# Fitting a nanobody to a Marinomonas Hpt domain

The surface this nanobody covers is a largely helical patch on an Hpt domain-containing protein from Marinomonas, with nonpolar, polar and charged side chains.

Target sequence: MEEQENLIFDKASFHSRMGHNVQLISIVSKEFVKEASVQLEELKAISETGNRLDISRQAHKLKGSSAEVAGNRMQNVAFSLEQSAKRPESEVSQDTLIEKVVLLEQAFLELKKEIEQNA

Starting nanobody: QVQLVESGGGLVQAGGSLRLSCAASGFTFRRYLMGWYRQAPGKEREFVAAIDNITGDTYYADSVKGRFTISRDNAKNTVYLQMNSLKPEDTAVYYCAVTPLGSDDGPAFRFYWGQGTQVTVSS

Predicted structure:
Amino acid sequence: MEEQENLIFDKASFHSRMGHNVQLISIVSKEFVKEASVQLEELKAISETGNRLDISRQAHKLKGSSAEVAGNRMQNVAFSLEQSAKRPESEVSQDTLIEKVVLLEQAFLELKKEIEQNA
Amino acid sequence: QVQLVESGGGLVQAGGSLRLSCAASGFTFRRYLMGWYRQAPGKEREFVAAIDNITGDTYYADSVKGRFTISRDNAKNTVYLQMNSLKPEDTAVYYCAVTPLGSDDGPAFRFYWGQGTQVTVSS
């Protein structure tokens, strides 16, 4: 496995993947921000139910979405939440999952700020 | 689920032409970007061309402008990449990709990929 950096936004990698095409970068960035916002609101609602399988599935979606824009930190937090939600409550408490949901939203807001400054 | 089937790759001499096609199925996205990326040995995957299925807007990497043309079949979820004036540096595995634009019931934002087709340009 290649080492994964914990950058908020790996701008160089994302822009290179997009061929440095300004219009494409703008469209993809805007779609990511819009969709991730919706999915985070859904995740917060899911976390109130205590349904750990649904939490893990939603975290998996956010992990994949953040990877597409080279949001390495958000991707790492989403992965951590996904894996934690797969463990039983005796190993990872529901309070810990809720903390990770808060951290994931924080990571998203940081990524959004970086994308909007650099896209 | 999402299926992308690429064809048209092969070996061609520099200066030659190839036409790639990609047929997409297994999704209900109303609006999407569909296009082509490529990956040469030891390099990261890079953008080549894309088309918006609703607006018809096209996007190209600078390295292929004027040589490559993306188009789509209005009756099908199929895109084509006409590659003219091919150079050895165009040698790569070419991947078809689709990404949804817009969200009705919260579909995941992500790129969906084909398995790739090899294009080799000999000098």

All structures and binding outcomes here are computed, and none comes from an assay. Residues are numbered sequentially along each chain, without an antibody numbering scheme. Each mutant is made from, and compared with, the best nanobody so far, called the current lead.

## CDR3 and the target helices

In the binder's CDR3, F109 rests against target V28, E31, F32, E35, S65 and E68, with a backbone hydrogen bond to S65. Is binding lost with F109N?

Prediction: Yes, modelled binding declines sharply, and the starting design remains the current lead. The mutant cannot be placed reliably on the target. A small polar amide probably cannot replace the ring's broad packing surface.

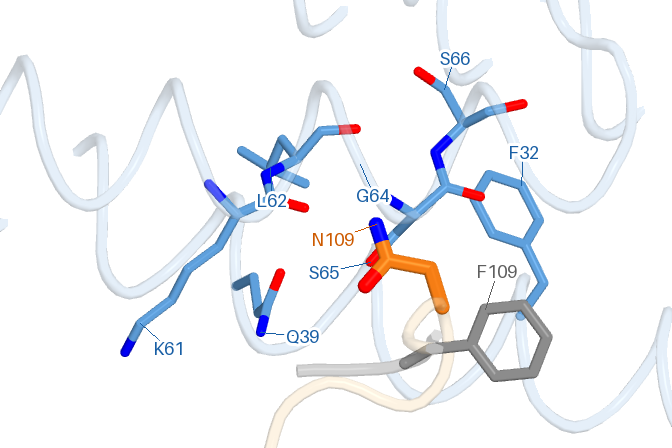
F109N overlaid on the earlier design's pose, with the old side chain gray, the new one orange and target residues, including F32, K61 and S65, blue. Only one of the repeated predictions is pictured each time, with dashes for its possible hydrogen bonds; the description keeps to bonds found in a majority of the models.

Binder T99, also in CDR3, has no lasting contact with the target. How would T99L change the interaction?

Prediction: It would strengthen it greatly, and this mutant becomes the current lead. L99 only grazes target L24, but other contacts shift. Binder L33 meets target L24, binder Y59 trades target I27 for N21, and binder Y37 leaves target M18 to hydrogen-bond with the R17 backbone, while binder F47 loses its backbone bond to R17. Leucine may help indirectly, by changing how the nanobody settles around target L24.

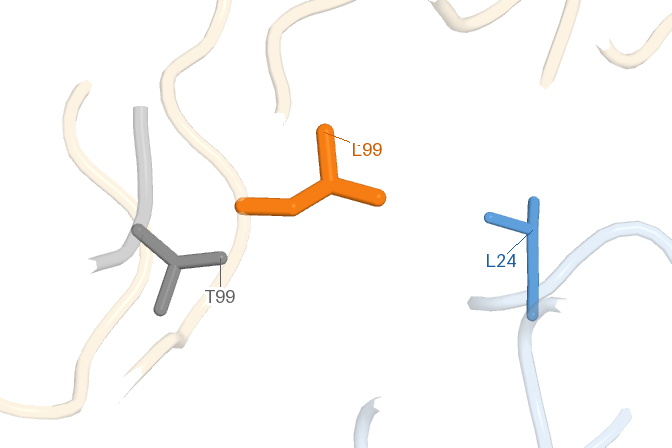
T99L beside target L24.

Binder F109 now touches target V28, E31, F32, S65, E68 and V69. Is F109H likely to strengthen binding?

Prediction: No, it probably weakens it severely, so F109 stays. No dependable bound arrangement emerges. Histidine keeps a ring but is smaller and more polar, which suggests that aromaticity alone is not enough here.

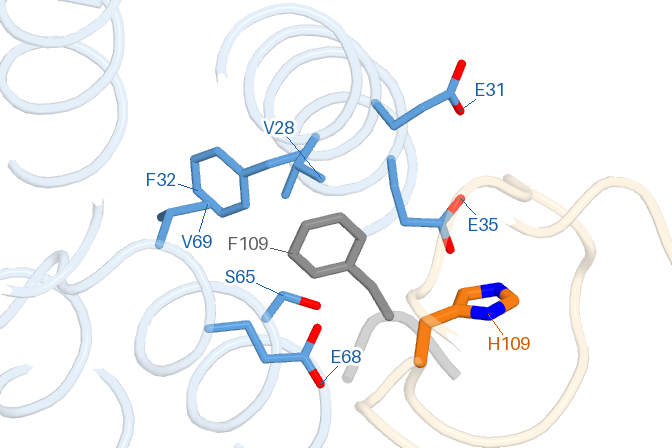
F109H among target residues including V28, F32, S65 and V69.

Binder L101 leans on target E31, one of the residues around binder F109. Is binding lost with L101E/F109L?

Prediction: Yes, computed binding falls steeply, and neither edit is kept. Again the binder's placement is uncertain. Glutamate could be repelled by target E31, and leucine could underfill the ring's site, but the two effects cannot be separated.

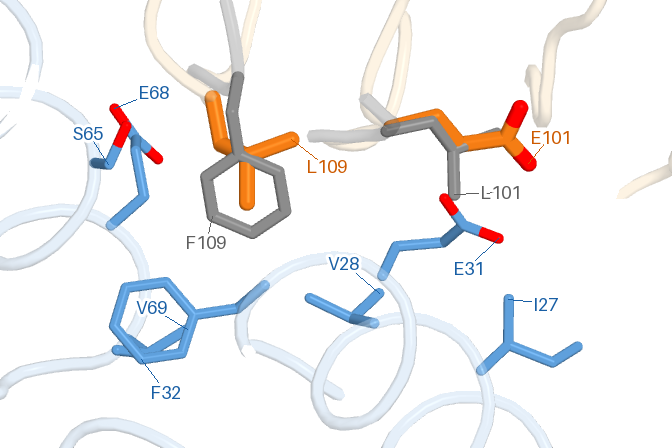
L101E/F109L with target residues including I27, E31, F32 and S65.

## CDR1 and CDR2 near target L24

Binder L33 in CDR1 touches target L24, while binder Y59 in CDR2 lies across target N21, Q23 and L24. How would L33F/Y59T change the interaction?

Prediction: It would weaken it greatly, so the current lead stands. F33 reaches target L24 and I27, and binder L99 gains packing on L24. T59 touches and hydrogen-bonds to target N21 but lets go of Q23 and L24. Losing the tyrosine's coverage may outweigh the gains, though the bulkier F33 could also be responsible.

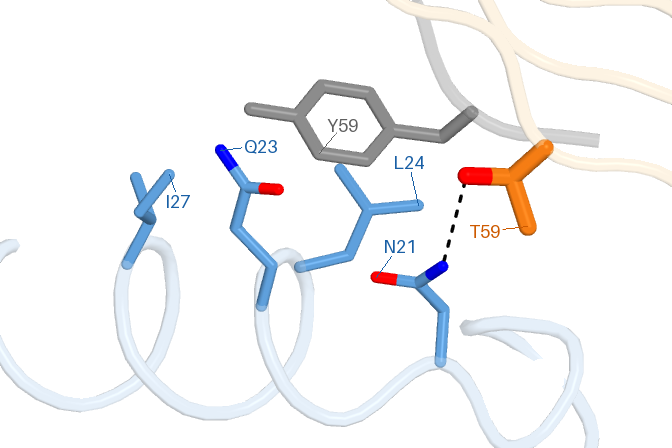
Y59T with target N21, Q23, L24 and I27.

## CDR3 at the target's glutamates

Binder F111 rests on target M18 and E68 and makes a backbone hydrogen bond to E68. Is F111W likely to strengthen binding?

Prediction: No, it is probably neutral, and F111 is retained. W111 keeps the backbone bond but loses both packing contacts. Elsewhere contacts come and go: binder Y59 regains target I27, for example, while binder L33 leaves target L24. These shifts may offset each other, or the backbone bond may matter more than the choice of ring.

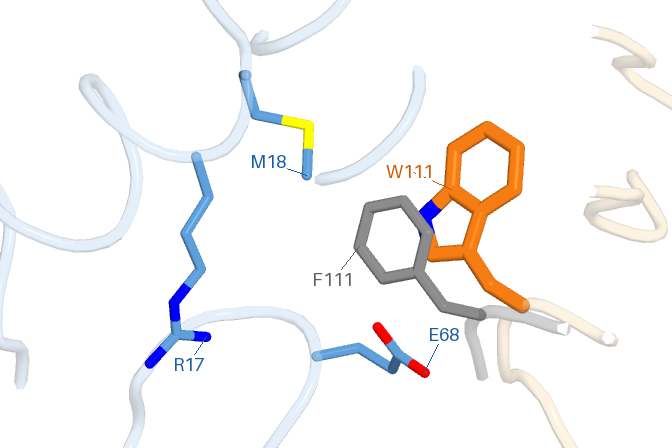
F111W with target R17, M18 and E68.

Binder G102 only brushes target E31 and E35. Is binding lost with G102A?

Prediction: No, modelled binding improves, and G102A joins the current lead. A102 makes a backbone hydrogen bond to target E31 and nestles against E31, K34 and E35. Binder P100 loses target E68, and binder F109 loses target V28. The methyl group plausibly fills a small gap and steadies a loop that glycine leaves flexible.

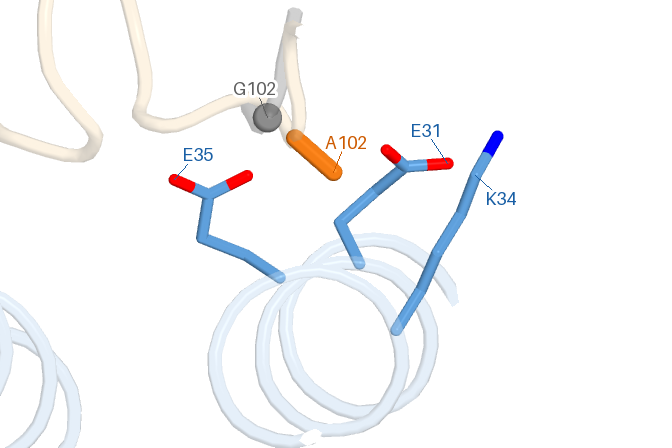
G102A with target E31, K34 and E35.

## Across the three binding loops

Binder D52 in CDR2 makes no persistent contact with the target. How would D52E change the interaction?

Prediction: It likely wouldn't change it, and D52 stays. E52 also fails to engage the target, which fits a neutral result for a swap that preserves charge. Binder R31 gains a salt bridge to target E31, and binder F47 and Y59 pick up target M18 and I27 respectively, without evident benefit.

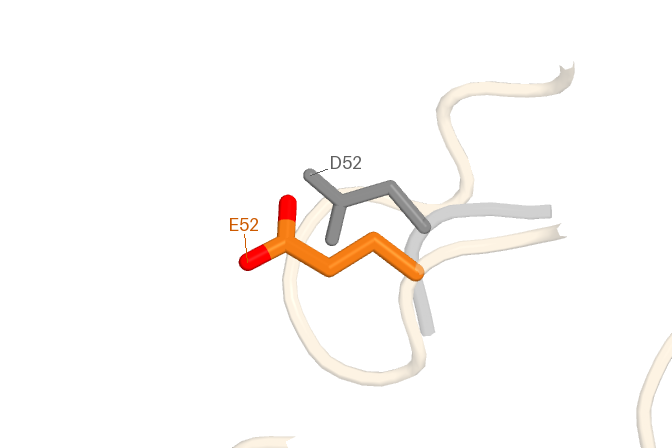
D52E, with no target residue near enough to draw.

In the current lead, binder L33 touches target I27, and binder Y59 still covers target N21, Q23 and L24. Is L33W/Y59L likely to strengthen binding?

Prediction: No, it probably weakens it greatly, and both edits are dropped. W33 stays on target I27, while L59 keeps target Q23 and L24 but loses N21. Binder L99 gains target L24, but binder F47 and F109 lose target G19 and V69 respectively. Tryptophan may be too bulky at 33, leucine may cover too little at 59, or both.

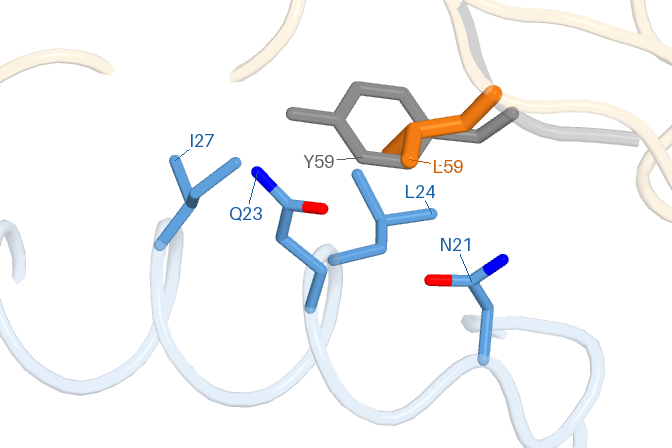
Y59L with target N21, Q23, L24 and I27.

Binder L33 rests on target I27, and binder A102 meets target E31, K34 and E35, with a backbone bond to E31. Is binding lost with L33F/A102L?

Prediction: Yes, expected binding drops sharply, leaving the current lead unchanged. F33 touches target L24 and I27, and binder F47 and L99 gain packing, but L102 retains only target E35 and loses the backbone bond. Leucine may be too large to tuck against this charged stretch, although F33 could share the blame.

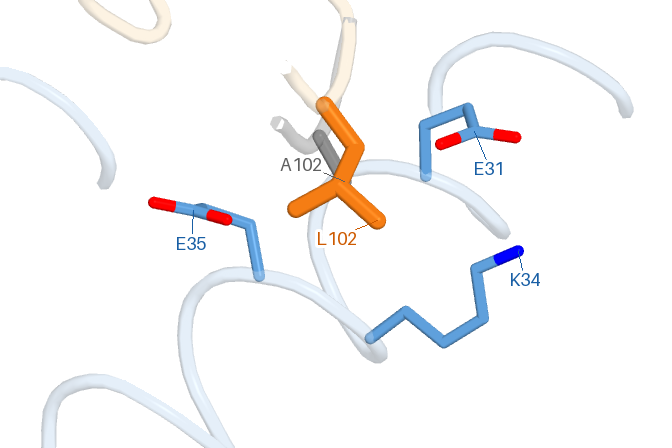
A102L with target E31, K34 and E35.

With binder L33 still on target I27 and binder A102 against target E31, K34 and E35, how would L33I/A102S change the interaction?

Prediction: It would strengthen it, and both edits enter the current lead. I33 touches both target L24 and I27. S102 preserves alanine's contacts and adds a hydrogen bond to target E35. Binder F47 also gains target M18, and binder P100 recovers target E68. A small hydroxyl seems suited to the carboxylate, and isoleucine to the nonpolar pair, but neither edit can be credited alone.

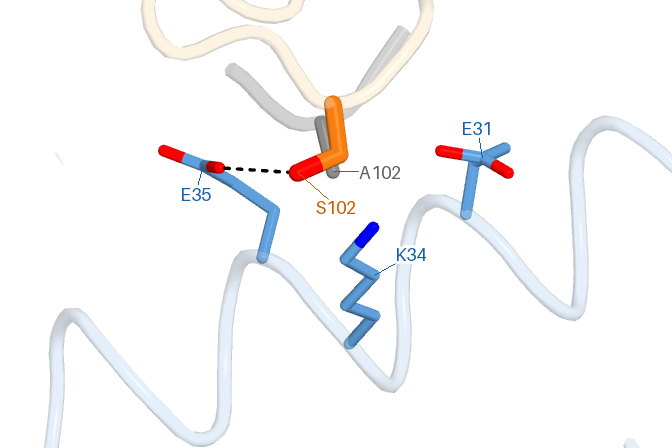
A102S with target E31, K34 and E35.

The ring of binder Y59 continues to span target N21, Q23 and L24. Is Y59Q likely to strengthen binding?

Prediction: No, it probably weakens it severely, so Y59 stays. Like threonine earlier, Q59 touches and hydrogen-bonds to target N21 while abandoning Q23 and L24. Binder F47 also loses target M18. This lone edit suggests that a polar bond to N21 is a poor exchange for a ring's broad packing.

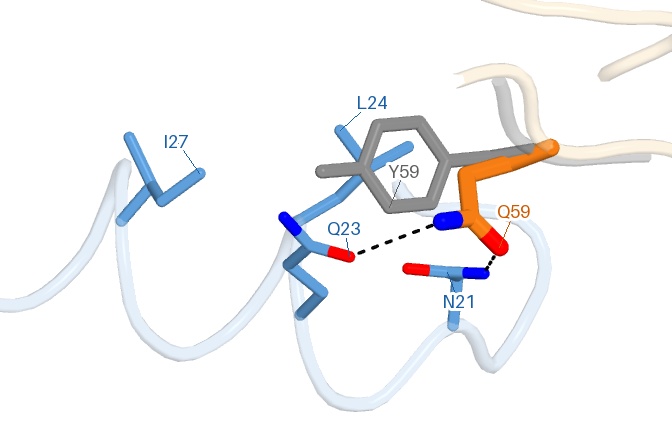
Y59Q with target N21, Q23, L24 and I27.

Binder S102 touches target K34 and hydrogen-bonds to E31 and E35, while binder F109 contacts target E31, F32, E35, S65, E68 and V69. Is binding lost with S102E/F109L?

Prediction: Yes, computed binding declines greatly, and neither edit is kept. E102 forms a salt bridge with target K34 but brings its negative charge close to target E31 and E35. L109 holds only target F32 and S65. Gains elsewhere, including a salt bridge from binder R31 to target E31, do not rescue the mutant. Repulsion and reduced packing are both plausible causes.

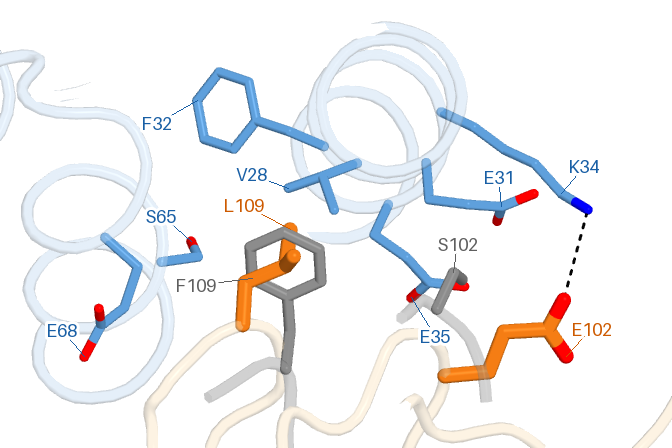
S102E/F109L with target residues including E31, F32, K34, E35 and S65.

Binder I33 sits against target L24 and I27. How would I33Q change the interaction?

Prediction: It would weaken it greatly, so I33 remains. Q33 merely skims those two residues, and binder S102 loses its packing on target E31, though binder F111 gains target R17. A polar amide is probably a poor partner for these hydrocarbon side chains.

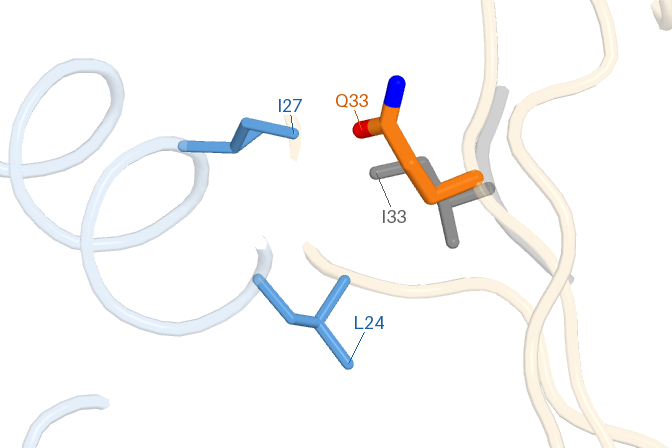
I33Q with target L24 and I27.

Binder Y59 lies over target N21, Q23 and L24, and binder L101 touches target E31. Is Y59W/L101M likely to strengthen binding?

Prediction: Yes, likely, and both edits are carried forward. W59 keeps tyrosine's contacts, extends to target I27 and hydrogen-bonds to target Q23. M101 stays on target E31, and binder F47 gains target R17. The larger ring offers a plausible explanation, but a contribution from methionine cannot be excluded.

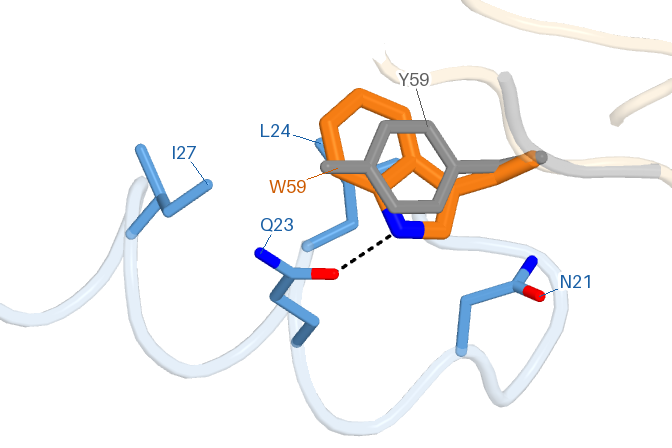
Y59W with target N21, Q23, L24 and I27.

## The whole interface

The best design overall carries L33I/Y59W/T99L/L101M/G102S. It is predicted to bind far better than the starting nanobody, with a confidently modelled interface.

Final nanobody: QVQLVESGGGLVQAGGSLRLSCAASGFTFRRYIMGWYRQAPGKEREFVAAIDNITGDTWYADSVKGRFTISRDNAKNTVYLQMNSLKPEDTAVYYCAVLPMSSDDGPAFRFYWGQGTQVTVSS

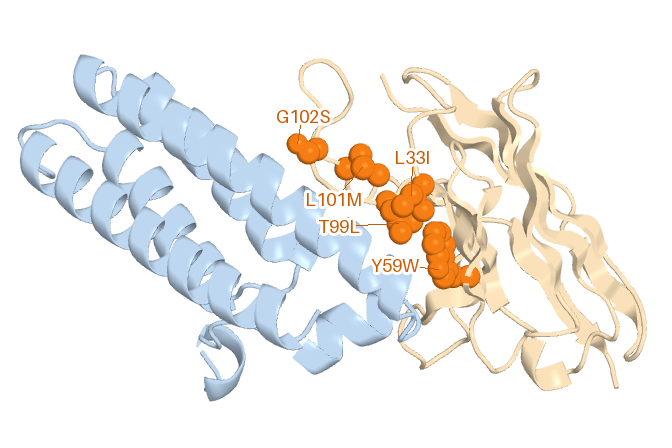
The final complex, with the target pale blue, the binder pale orange and side chains that differ from the start as orange spheres.

The predictions favor phenylalanine at binder position 109, against target F32, S65 and V69. They also favor a broad aromatic at binder 59 across target N21, Q23 and L24, and medium-sized aliphatic side chains at binder 33 and 99 near target L24. Binder 102 does best when small, as alanine or serine, with its backbone bonded to target E31. Binder 101 accepts leucine or methionine, and 111 accepts phenylalanine or tryptophan. The binder's framework residues Y37 and F47, never edited, complete the interface around target R17.

The predictions argue against polar replacements at binder 33, 59 and 109, even where they add a hydrogen bond. On the weaker evidence of paired edits, they also discourage aromatics at 33, leucine at 59, 102 or 109, and negative charge at 101 or 102 beside the target's glutamates.